The starting design is a 125-residue nanobody that sits mostly against loops of its target, a DUF4325 domain-containing protein from Pseudomonadaceae.

Target: MKPQTTIDVGQDFSDMPFGRDEKDGDANGLKFRKEILLPALAEYDSVIIDLSNVLGCPSSFADEAFAGLVIYENFTKEEVLRRLSFVTEYQSIKNNIAKYISEAKPRAAN

Starting design: EVQLVESGGGVVQPGGSLRLSCAASGFTLGDYGMYWYRQAAGIERELIAAIDTDGDTSYVDSVKGRFTISRDNSENTMYLQMNSLRAEDTGLYYCARAIFGPGRKRRNPQDGLSWGQGTLVTVSS

Predicted complex (target, then binder):
């Protein structure tokens, strides 16, 4: 794998990320995880998530996008916390994302 | 058939309050992200508030602290409580639900929305 890349969420996806899936709108966490985040994690060992150009990072979006790796995509919490890092001026956004990842539980196999 | 009907608009003085309603039929309102937009004369519709299926809310800066989006799933109705109204809040207010079609490219967030008819809010002395 290549060592590192940066995803500029505001420029590469949407400056108004919102909601969990298509029922919430087009710029949702499921779409970001599947179309942007997972491909980057397949190619790079480390992914920087740059939130400097978004108007907000709502909890539903962040939970679906990042904790969704643990819940739905067979990542461990330790792997996600090691491979993702976040750029934002708001420490509270980083803390909340870490909390969502640490509280995530893998879905049952059946 | 999906329908959205806005009501509650009217004429108020600056500093006044209004509560807008958006009655939904043909779908369960709580299963979709829902939006409030407004349109002043000669301007594109602008997003002002949103609520997702988890109840998480988002507001543009110009209305934060003054407007509150909410919903009542038992009545299949969404609301916008507007307080401390200003002249610049005058416009036609729309509620909207997200729509997705297969294979569609989205360049404008509004392209995937289903719209109501709008309700007029006039803030005037």
């Amino acid at each position: 794998m290549k060592p590192q890349t940066t995803i500029d969420v505001g420029q590469d996806f949407s400056d108004m990320p919102f909601g969990r899936d298509e029922k919430d709108g087009d710029a949702n966490g499921l779409k970001f995880r599947k179309e942007i985040l997972l491909p980057a994690l397949a190619e790079y060992d480390s992914v920087i998530i740059d939130l400097s150009n978004v108007l907000g990072c709502p909890s539903s979006f962040a939970d679906e996008a990042f904790a969704g790796l643990v819940i739905y995509e067979n990542f461990t919490k330790e792997e996600v916390l090691r491979r993702l890092s976040f750029v934002t001026e708001y420490q509270s956004i980083k803390n909340n994302i870490a909390k969502y990842i640490s509280e995530a539980k893998p879905r049952a196999a059946n | 058939e999906v329908q959205l009907v806005e009501s509650g608009g009217g004429v108020v003085q600056p500093g006044g309050s209004l509560r807008l309603s958006c009655a939904a039929s043909g779908f369960t309102l709580g299963d979709y992200g829902m939006y409030w937009y407004r349109q002043a004369a000669g301007i594109e519709r602008e997003l002002i508030a949103a609520i997702d299926t988890d109840g998480d809310t988002s507001y543009v800066d110009s209305v934060k602290g003054r407007f509150t989006i909410s919903r009542d799933n038992s009545e299949n109705t969404m609301y916008l409580q507007m307080n401390s109204l200003r002249a610049e809040d005058t416009g036609l207010y729309y509620c909207a639900r997200a729509i997705f079609g297969p294979g569609r490219k989205r360049r404008n967030p509004q392209d995937g929305l289903s719209w109501g008819q709008g309700t007029l809010v006039t803030v005037s002395s």

All structures and binding outcomes here are computer predictions, not measurements. Residues are numbered sequentially along each chain, without an antibody scheme.

The binder's Tyr35, Ala50, Asp52 and Ser58 gather around target Phe18, while framework Leu47 rests on target Met16. In CDR2, Asp52, Asp54 and Asp56 hydrogen-bond to the target's Ser59–Ser60 segment, and Asp54 forms a salt bridge with target Arg20. Binder Gly33, Tyr35 and Thr53 bond to the target loop at Lys23 and Asp24. From CDR3, Phe100 and Arg106 lean on target Glu22 and Asp26. This is the first working design, the reference until a variant beats it.

## Trial 1

Imagine a binder that differs only by Asp52Arg: how would its affinity compare? It is predicted to be far lower. Asp52 nestles against target Phe18, Gly19 and Asp24 and hydrogen-bonds to Ser60, whereas the variant has no reliable placement. Arginine would relieve the like-charge pairing with Asp24, but is probably too long for the space.

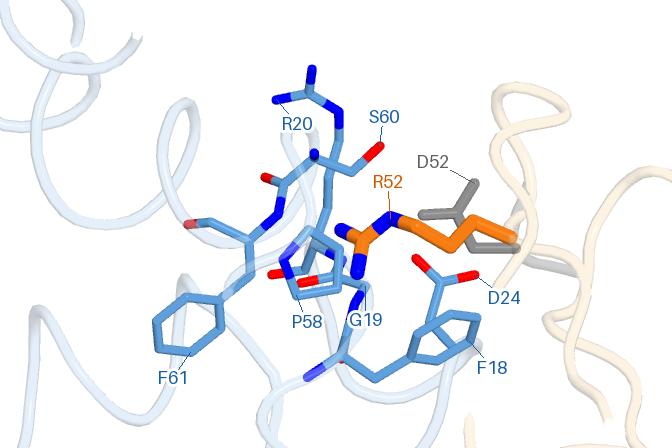
Asp52Arg is laid onto the earlier pose, with the old side chain gray, the new one orange, and target residues including Phe18, Asp24 and Ser60 blue. Here and below, any dashes link polar atoms that lie close in one sampled model; the text counts only contacts that most of the models share.

## Trial 2

Is it true that Ala50Asp would leave binding unaffected? No, predicted binding drops sharply. Alanine's methyl group lies against target Phe18, and with aspartate no dependable complex emerges. A larger, charged group likely suits that aromatic ring poorly.

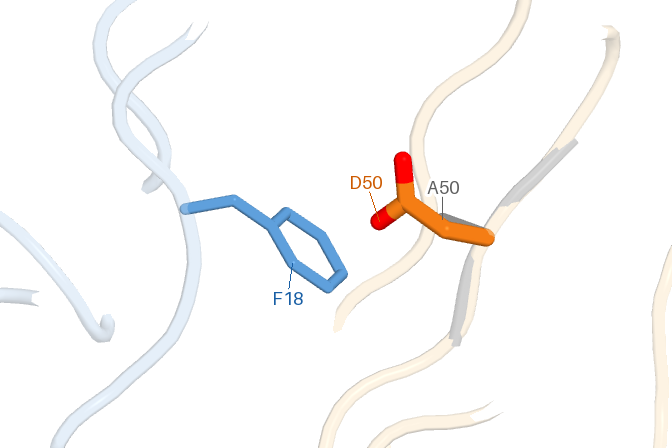
Ala50Asp is overlaid on the earlier pose beside target Phe18.

## Trial 3

Tighter or looser after Asp52Glu/Phe100Leu/Arg106Lys? Much looser, by prediction. The original residues touch target Phe18, Glu22 and Asp26 respectively; the variant's position is uncertain. Glutamate keeps the charge, yet its extra length may spoil the bond to target Ser60. The CDR3 edits could also contribute.

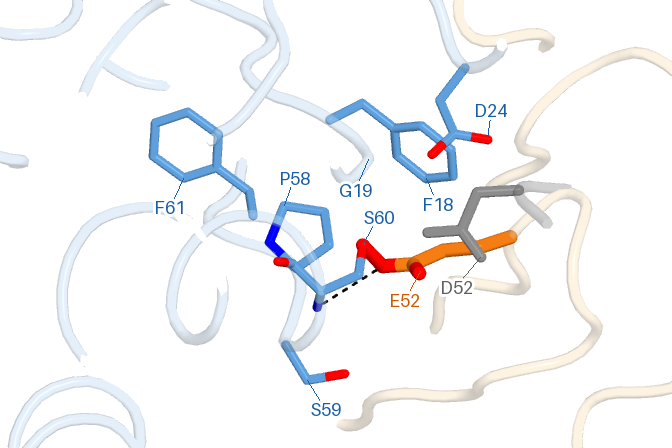
Asp52Glu appears with target Phe18, Asp24 and Ser60.

## Trial 4

Is the Asp31Leu/Ala98Leu/Phe100Trp version a better binder than the working design? No, it is predicted to be far poorer. Asp31 grazes target Lys23, Ala98 skims the Glu22–Gly25 loop, and Phe100 rests on Glu22. The variant finds no convincing fit, perhaps because the added bulk crowds that loop.

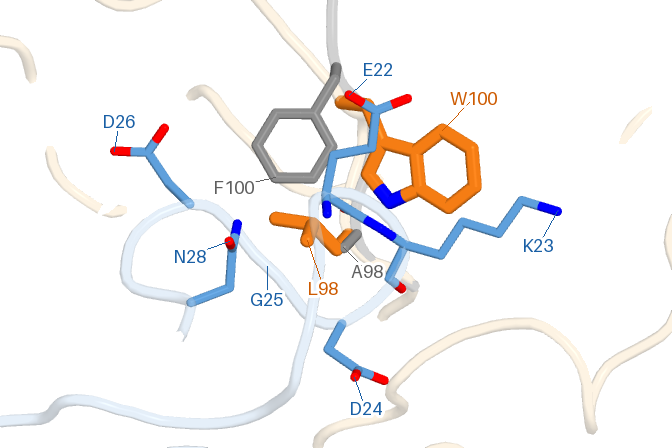
Phe100Trp and Ala98Leu are laid onto the earlier pose along target Glu22 to Asp26.

## Trial 5

With Asp52His as the only difference, how would affinity compare? Computed affinity is much lower. Aspartate's contacts with target Phe18, Gly19, Asp24 and Ser60 give way to an uncertain arrangement. Histidine, like arginine, is larger and lacks the carboxylate, suggesting that fit here outweighs repulsion from Asp24.

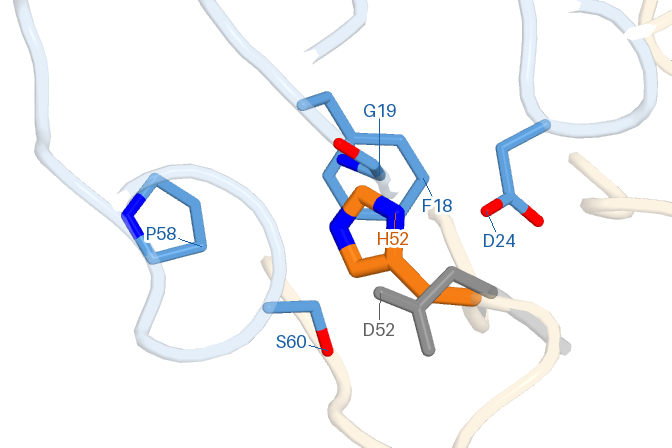
Asp52His is overlaid on the earlier pose near target Phe18, Asp24 and Ser60.

## Trial 6

Would Ile51Leu/Thr53Pro/Phe100Lys leave binding unaffected? No, modelled binding falls steeply, and no clear pose remains. Ile51 only brushes target Phe18 and Phe100 meets Glu22, while Thr53 bonds to Asp24 through both backbone and side chain. Proline has neither an amide hydrogen nor a hydroxyl, making it a plausible but unproven cause.

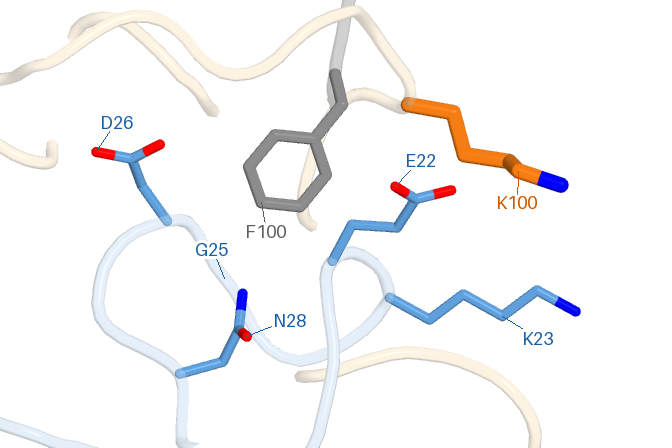
Phe100Lys is laid onto the earlier pose near target Glu22, Lys23 and Asp26.

## Trial 7

Does Tyr32Phe/Ile51Met/Phe100Trp tighten or loosen binding? It loosens predicted binding greatly. Tyr32 lightly touches target Lys23 and Asp24, Ile51 grazes Phe18, and Phe100 lies on Glu22. The variant cannot be placed reliably, which these modest contacts and conservative edits do not explain.

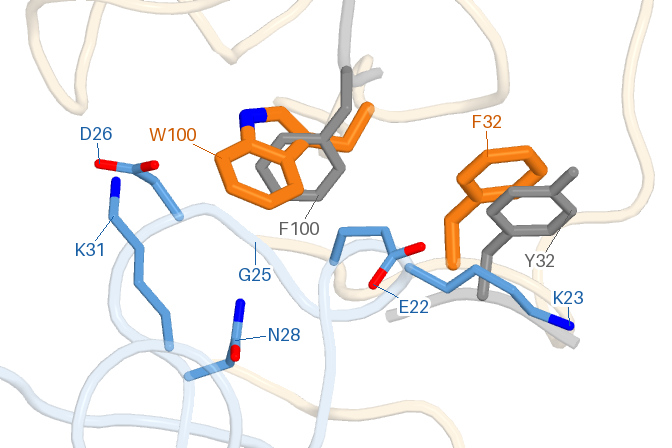
Phe100Trp and Tyr32Phe appear with target Glu22, Lys23 and Asp26.

## Trial 8

Does Ala50Trp make a better binder? No, a far poorer one is predicted. Alanine fits against target Phe18, but tryptophan yields no trustworthy complex. Taken with the aspartate result, this suggests there is room only for something small, however attractive aromatic stacking might seem.

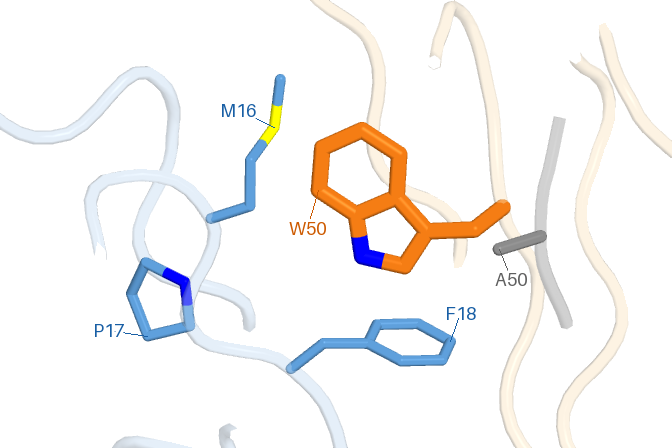
Ala50Trp is shown with target Met16, Pro17 and Phe18.

## Trial 9

Picture the working design with Gly33Pro/Thr53Leu/Asp54Leu: how would affinity compare? It is expected to be far lower, with no settled pose. Gly33 bonds backbone to backbone with target Lys23, Thr53 bonds to Asp24, and Asp54 pairs with Arg20. Each edit removes a group suited to those polar links, so any could be responsible.

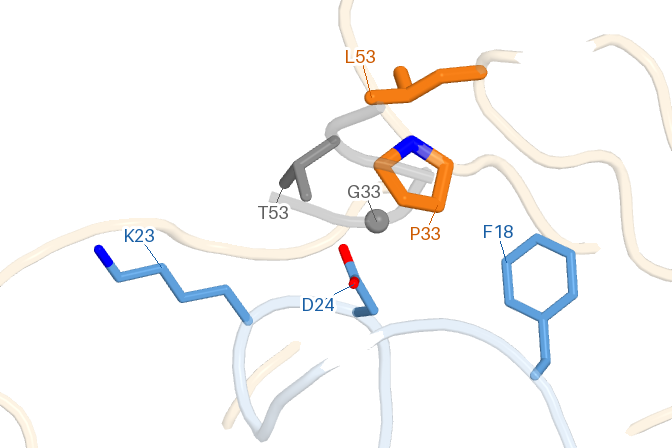
Gly33Pro and Thr53Leu appear with target Phe18, Lys23 and Asp24.

## Trial 10

Is binding unaffected by Tyr32Gly/Ile51Phe/Asp52Lys? No, computed binding drops heavily, leaving the new contacts uncertain. Tyr32 and Ile51 make only glancing contact, while Asp52 bonds to target Ser60. Lysine may repeat arginine's problem, though the other edits could reshape their loops.

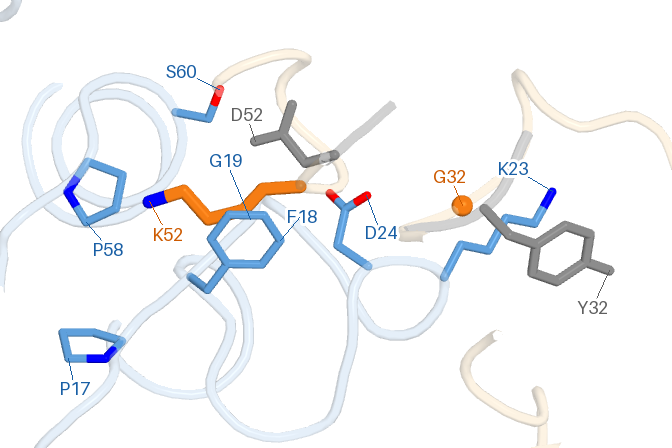
Asp52Lys and Tyr32Gly are overlaid on the earlier pose near target Phe18, Lys23, Asp24 and Ser60.

## Trial 11

Tighter or looser with Asp52Glu/Phe100Leu/Pro109Arg? Far looser, the prediction says, and without a dependable pose. Pro109 has no lasting target contact. The other edits recur from trial 3, which points toward disturbed contacts at target Ser60 or Glu22 without separating the two.

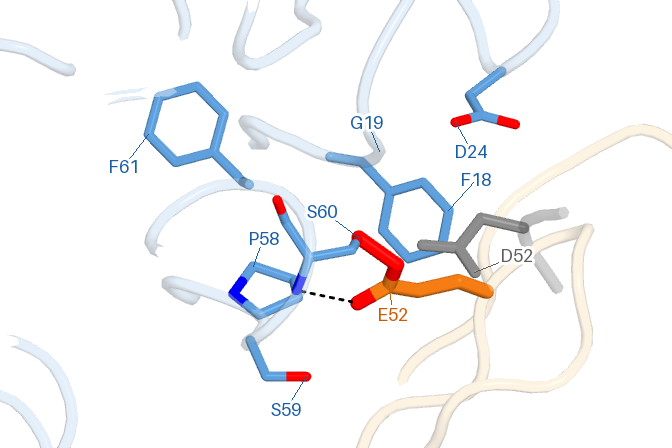
Asp52Glu is drawn among target Phe18, Gly19, Asp24 and Ser60.

## Trial 12

Would Asp31Asn/Thr53Asp/Phe100Tyr outperform the working design? No, it is modelled as a much poorer binder. The original residues meet target Lys23, Asp24 and Glu22 respectively, the first only faintly; their replacements cannot be located with confidence. Aspartate at 53 could turn a hydrogen bond into charge repulsion, though it is not tested alone.

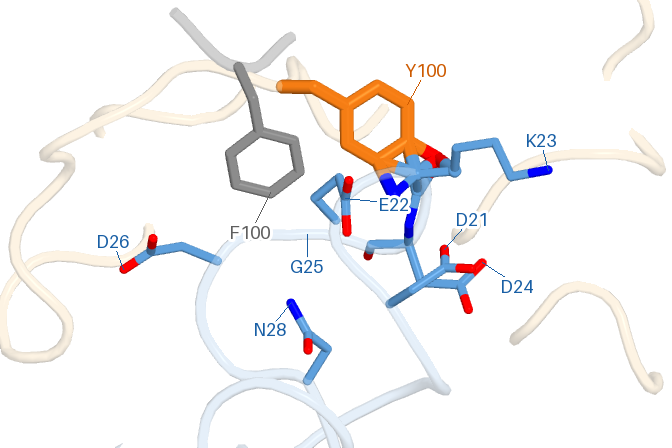
Phe100Tyr appears beside target Asp21 to Asp26.

## Trial 13

Suppose only Ser58Gln is changed: how would affinity compare? Predicted affinity is far higher. Serine rests only on target Phe18, whereas glutamine also reaches Met16 and Leu55, so the longer side chain probably covers more of this hydrophobic patch. Elsewhere, binder Asp54 gains packing against target Ser60 and Asp56 gains a hydrogen bond to it, while Arg106 leaves target Asp26. Ser58Gln joins the working design.

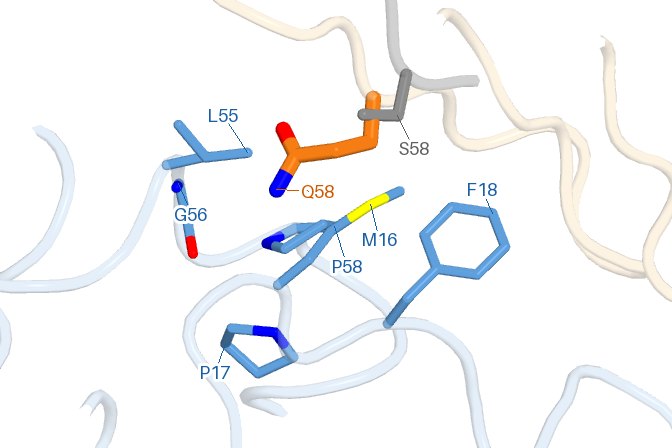
Ser58Gln is shown with target Met16, Phe18 and Leu55.

## Trial 14

Is it true that Ala50Leu/Gly101Lys/Lys105Ile would make no difference? No, predicted binding falls sharply, and the pose becomes unreliable. In the working design, Ala50 meets target Phe18, Gly101 skims Asp26, and Lys105 lies against Phe13. Crowding at 50 would match the earlier single edits there, although the CDR3 changes may add to it.

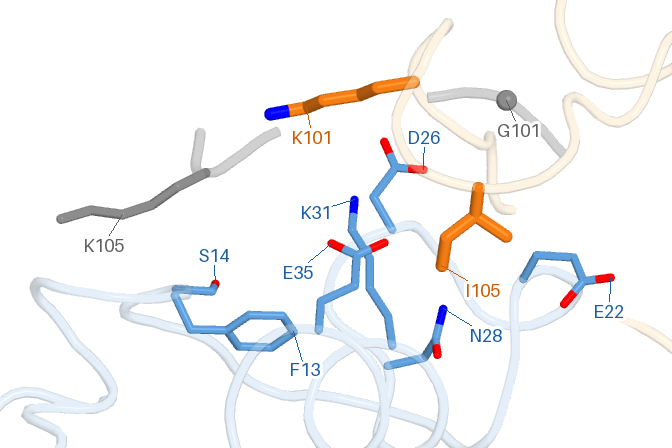
Lys105Ile and Gly101Lys are laid onto the earlier pose near target Phe13, Glu22 and Asp26.

## Trial 15

Is binding tighter or looser after Asp56Met? Looser, as computed. Aspartate hydrogen-bonds to the backbone of target Ser59 and Ser60 and to the Ser60 side chain. Methionine merely brushes those residues and Phe18, suggesting that this spot needs a good hydrogen-bond acceptor.

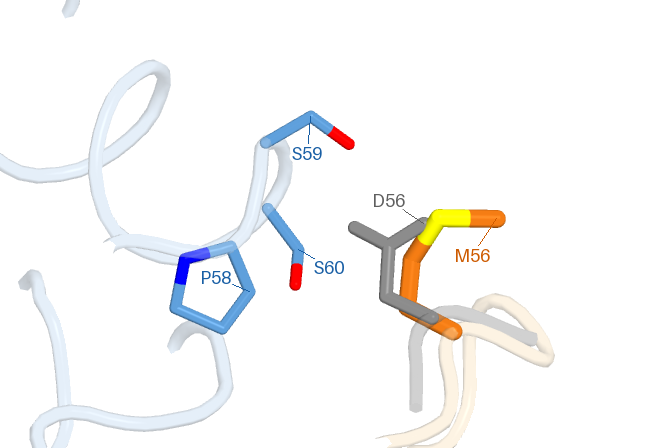
Asp56Met appears with target Pro58, Ser59 and Ser60.

## Trial 16

Is the Tyr35Phe version the better binder? No, it is predicted to be poorer. The ring still lies against target Phe18, but the hydroxyl's bond to the Asp24 backbone is gone. Binder Asp56 also loses its bond to the target Ser59 backbone, so the hydroxyl may help hold the wider interface in register.

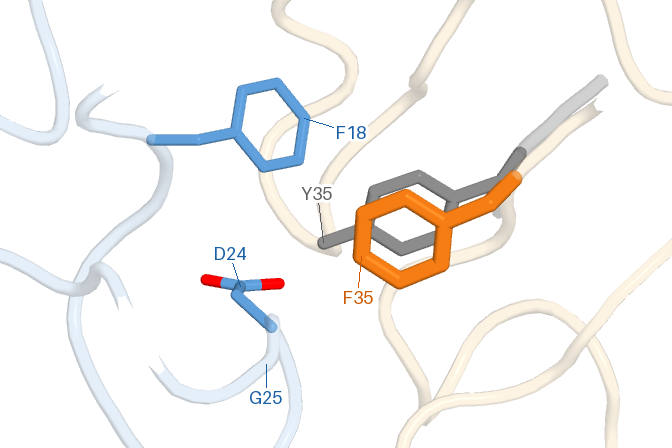
Tyr35Phe is drawn with target Phe18, Asp24 and Gly25.

## Trial 17

Imagine the working design with Lys105His: how would affinity compare? Modelled affinity is roughly unchanged. Lysine leans on target Phe13, while histidine only grazes Asp26, so the Phe13 contact seems to add little. The working design keeps lysine.

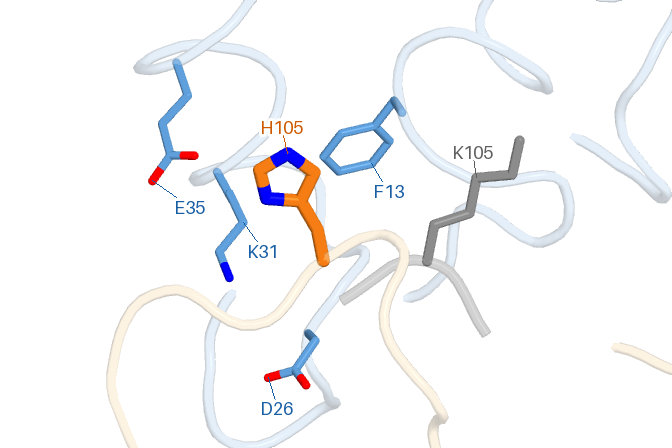
Lys105His is shown near target Phe13 and Asp26, with the old binder laid onto the new pose.

## Trial 18

Would Thr57Ile/Gln58Ile/Phe100Pro leave binding as it is? No, predicted binding rises. Ile58 keeps glutamine's contacts with target Met16, Phe18 and Leu55, and its nonpolar side chain may suit them better. Pro100 retains the contact with target Glu22 and adds Lys23, while the backbone of binder Gly101 gains a hydrogen bond to Glu22, perhaps because proline steadies the loop. Thr57 skims target Phe18 and Pro58, whereas Ile57 has no consistent contact. No edit can take sole credit, and all three enter the working design.

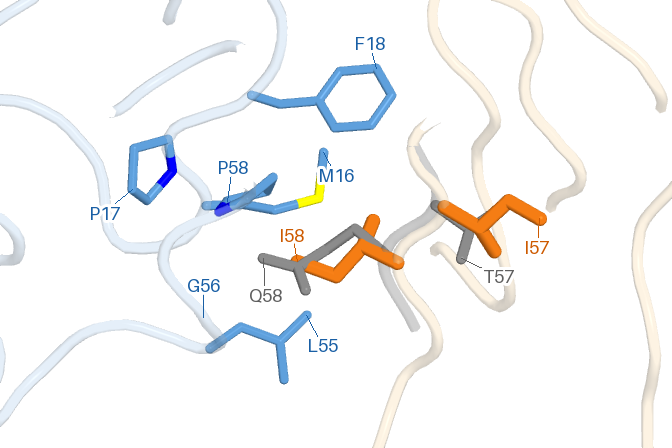
Gln58Ile and Thr57Ile appear with target Met16, Phe18, Leu55 and Pro58.

## Trial 19

Tighter or looser after Asp52Ile/Pro100Ala/Arg106Leu? Much looser is the prediction, with no credible placement. Isoleucine cannot reproduce aspartate's bond to target Ser60, and alanine removes the proline ring that rests on Glu22 and Lys23. Either could matter more than replacing Arg106, which has no stable contact in the working design.

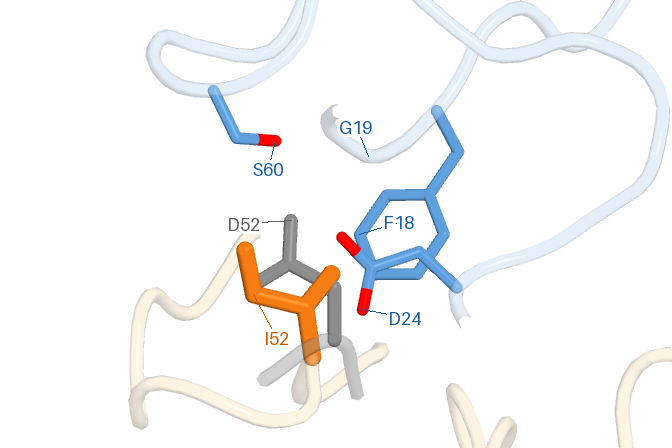
Asp52Ile is shown with target Phe18, Gly19, Asp24 and Ser60.

## What does this target want from a binder?

The best design overall is the start plus Thr57Ile/Ser58Ile/Phe100Pro. It has a confidently modelled interface and is predicted to bind far better than the start.

Final design: EVQLVESGGGVVQPGGSLRLSCAASGFTLGDYGMYWYRQAAGIERELIAAIDTDGDIIYVDSVKGRFTISRDNSENTMYLQMNSLRAEDTGLYYCARAIPGPGRKRRNPQDGLSWGQGTLVTVSS

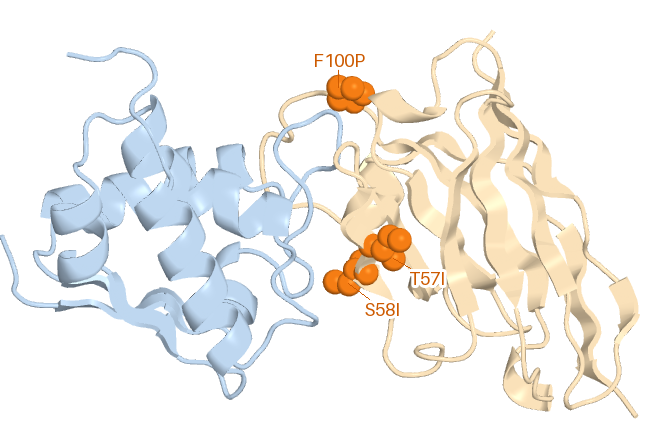
The whole final complex shows the target in pale blue and the binder in pale orange, with side chains that differ from the start as orange spheres.

The predictions favor a binder that closely surrounds target Phe18. That means a small alanine at binder position 50, tyrosine with its hydroxyl at 35, and a side chain at 58, such as isoleucine or glutamine, large enough to reach target Met16 and Leu55.

Around that patch, they favor short polar groups. Binder Asp52 is preferred to every replacement tried, despite its closeness to target Asp24, and Asp56 supplies hydrogen bonds to target Ser59 and Ser60. Binder Gly33, Thr53 and Asp54 appear worth keeping for their links to target Lys23, Asp24 and Arg20, and Pro100 appears to suit target Glu22 and Lys23, though the evidence for these comes only from combined edits.

The predictions disfavor bulk or charge at binder position 50, larger or positive side chains at 52, and trading the hydrogen-bonding groups at 35 and 56 for nonpolar ones.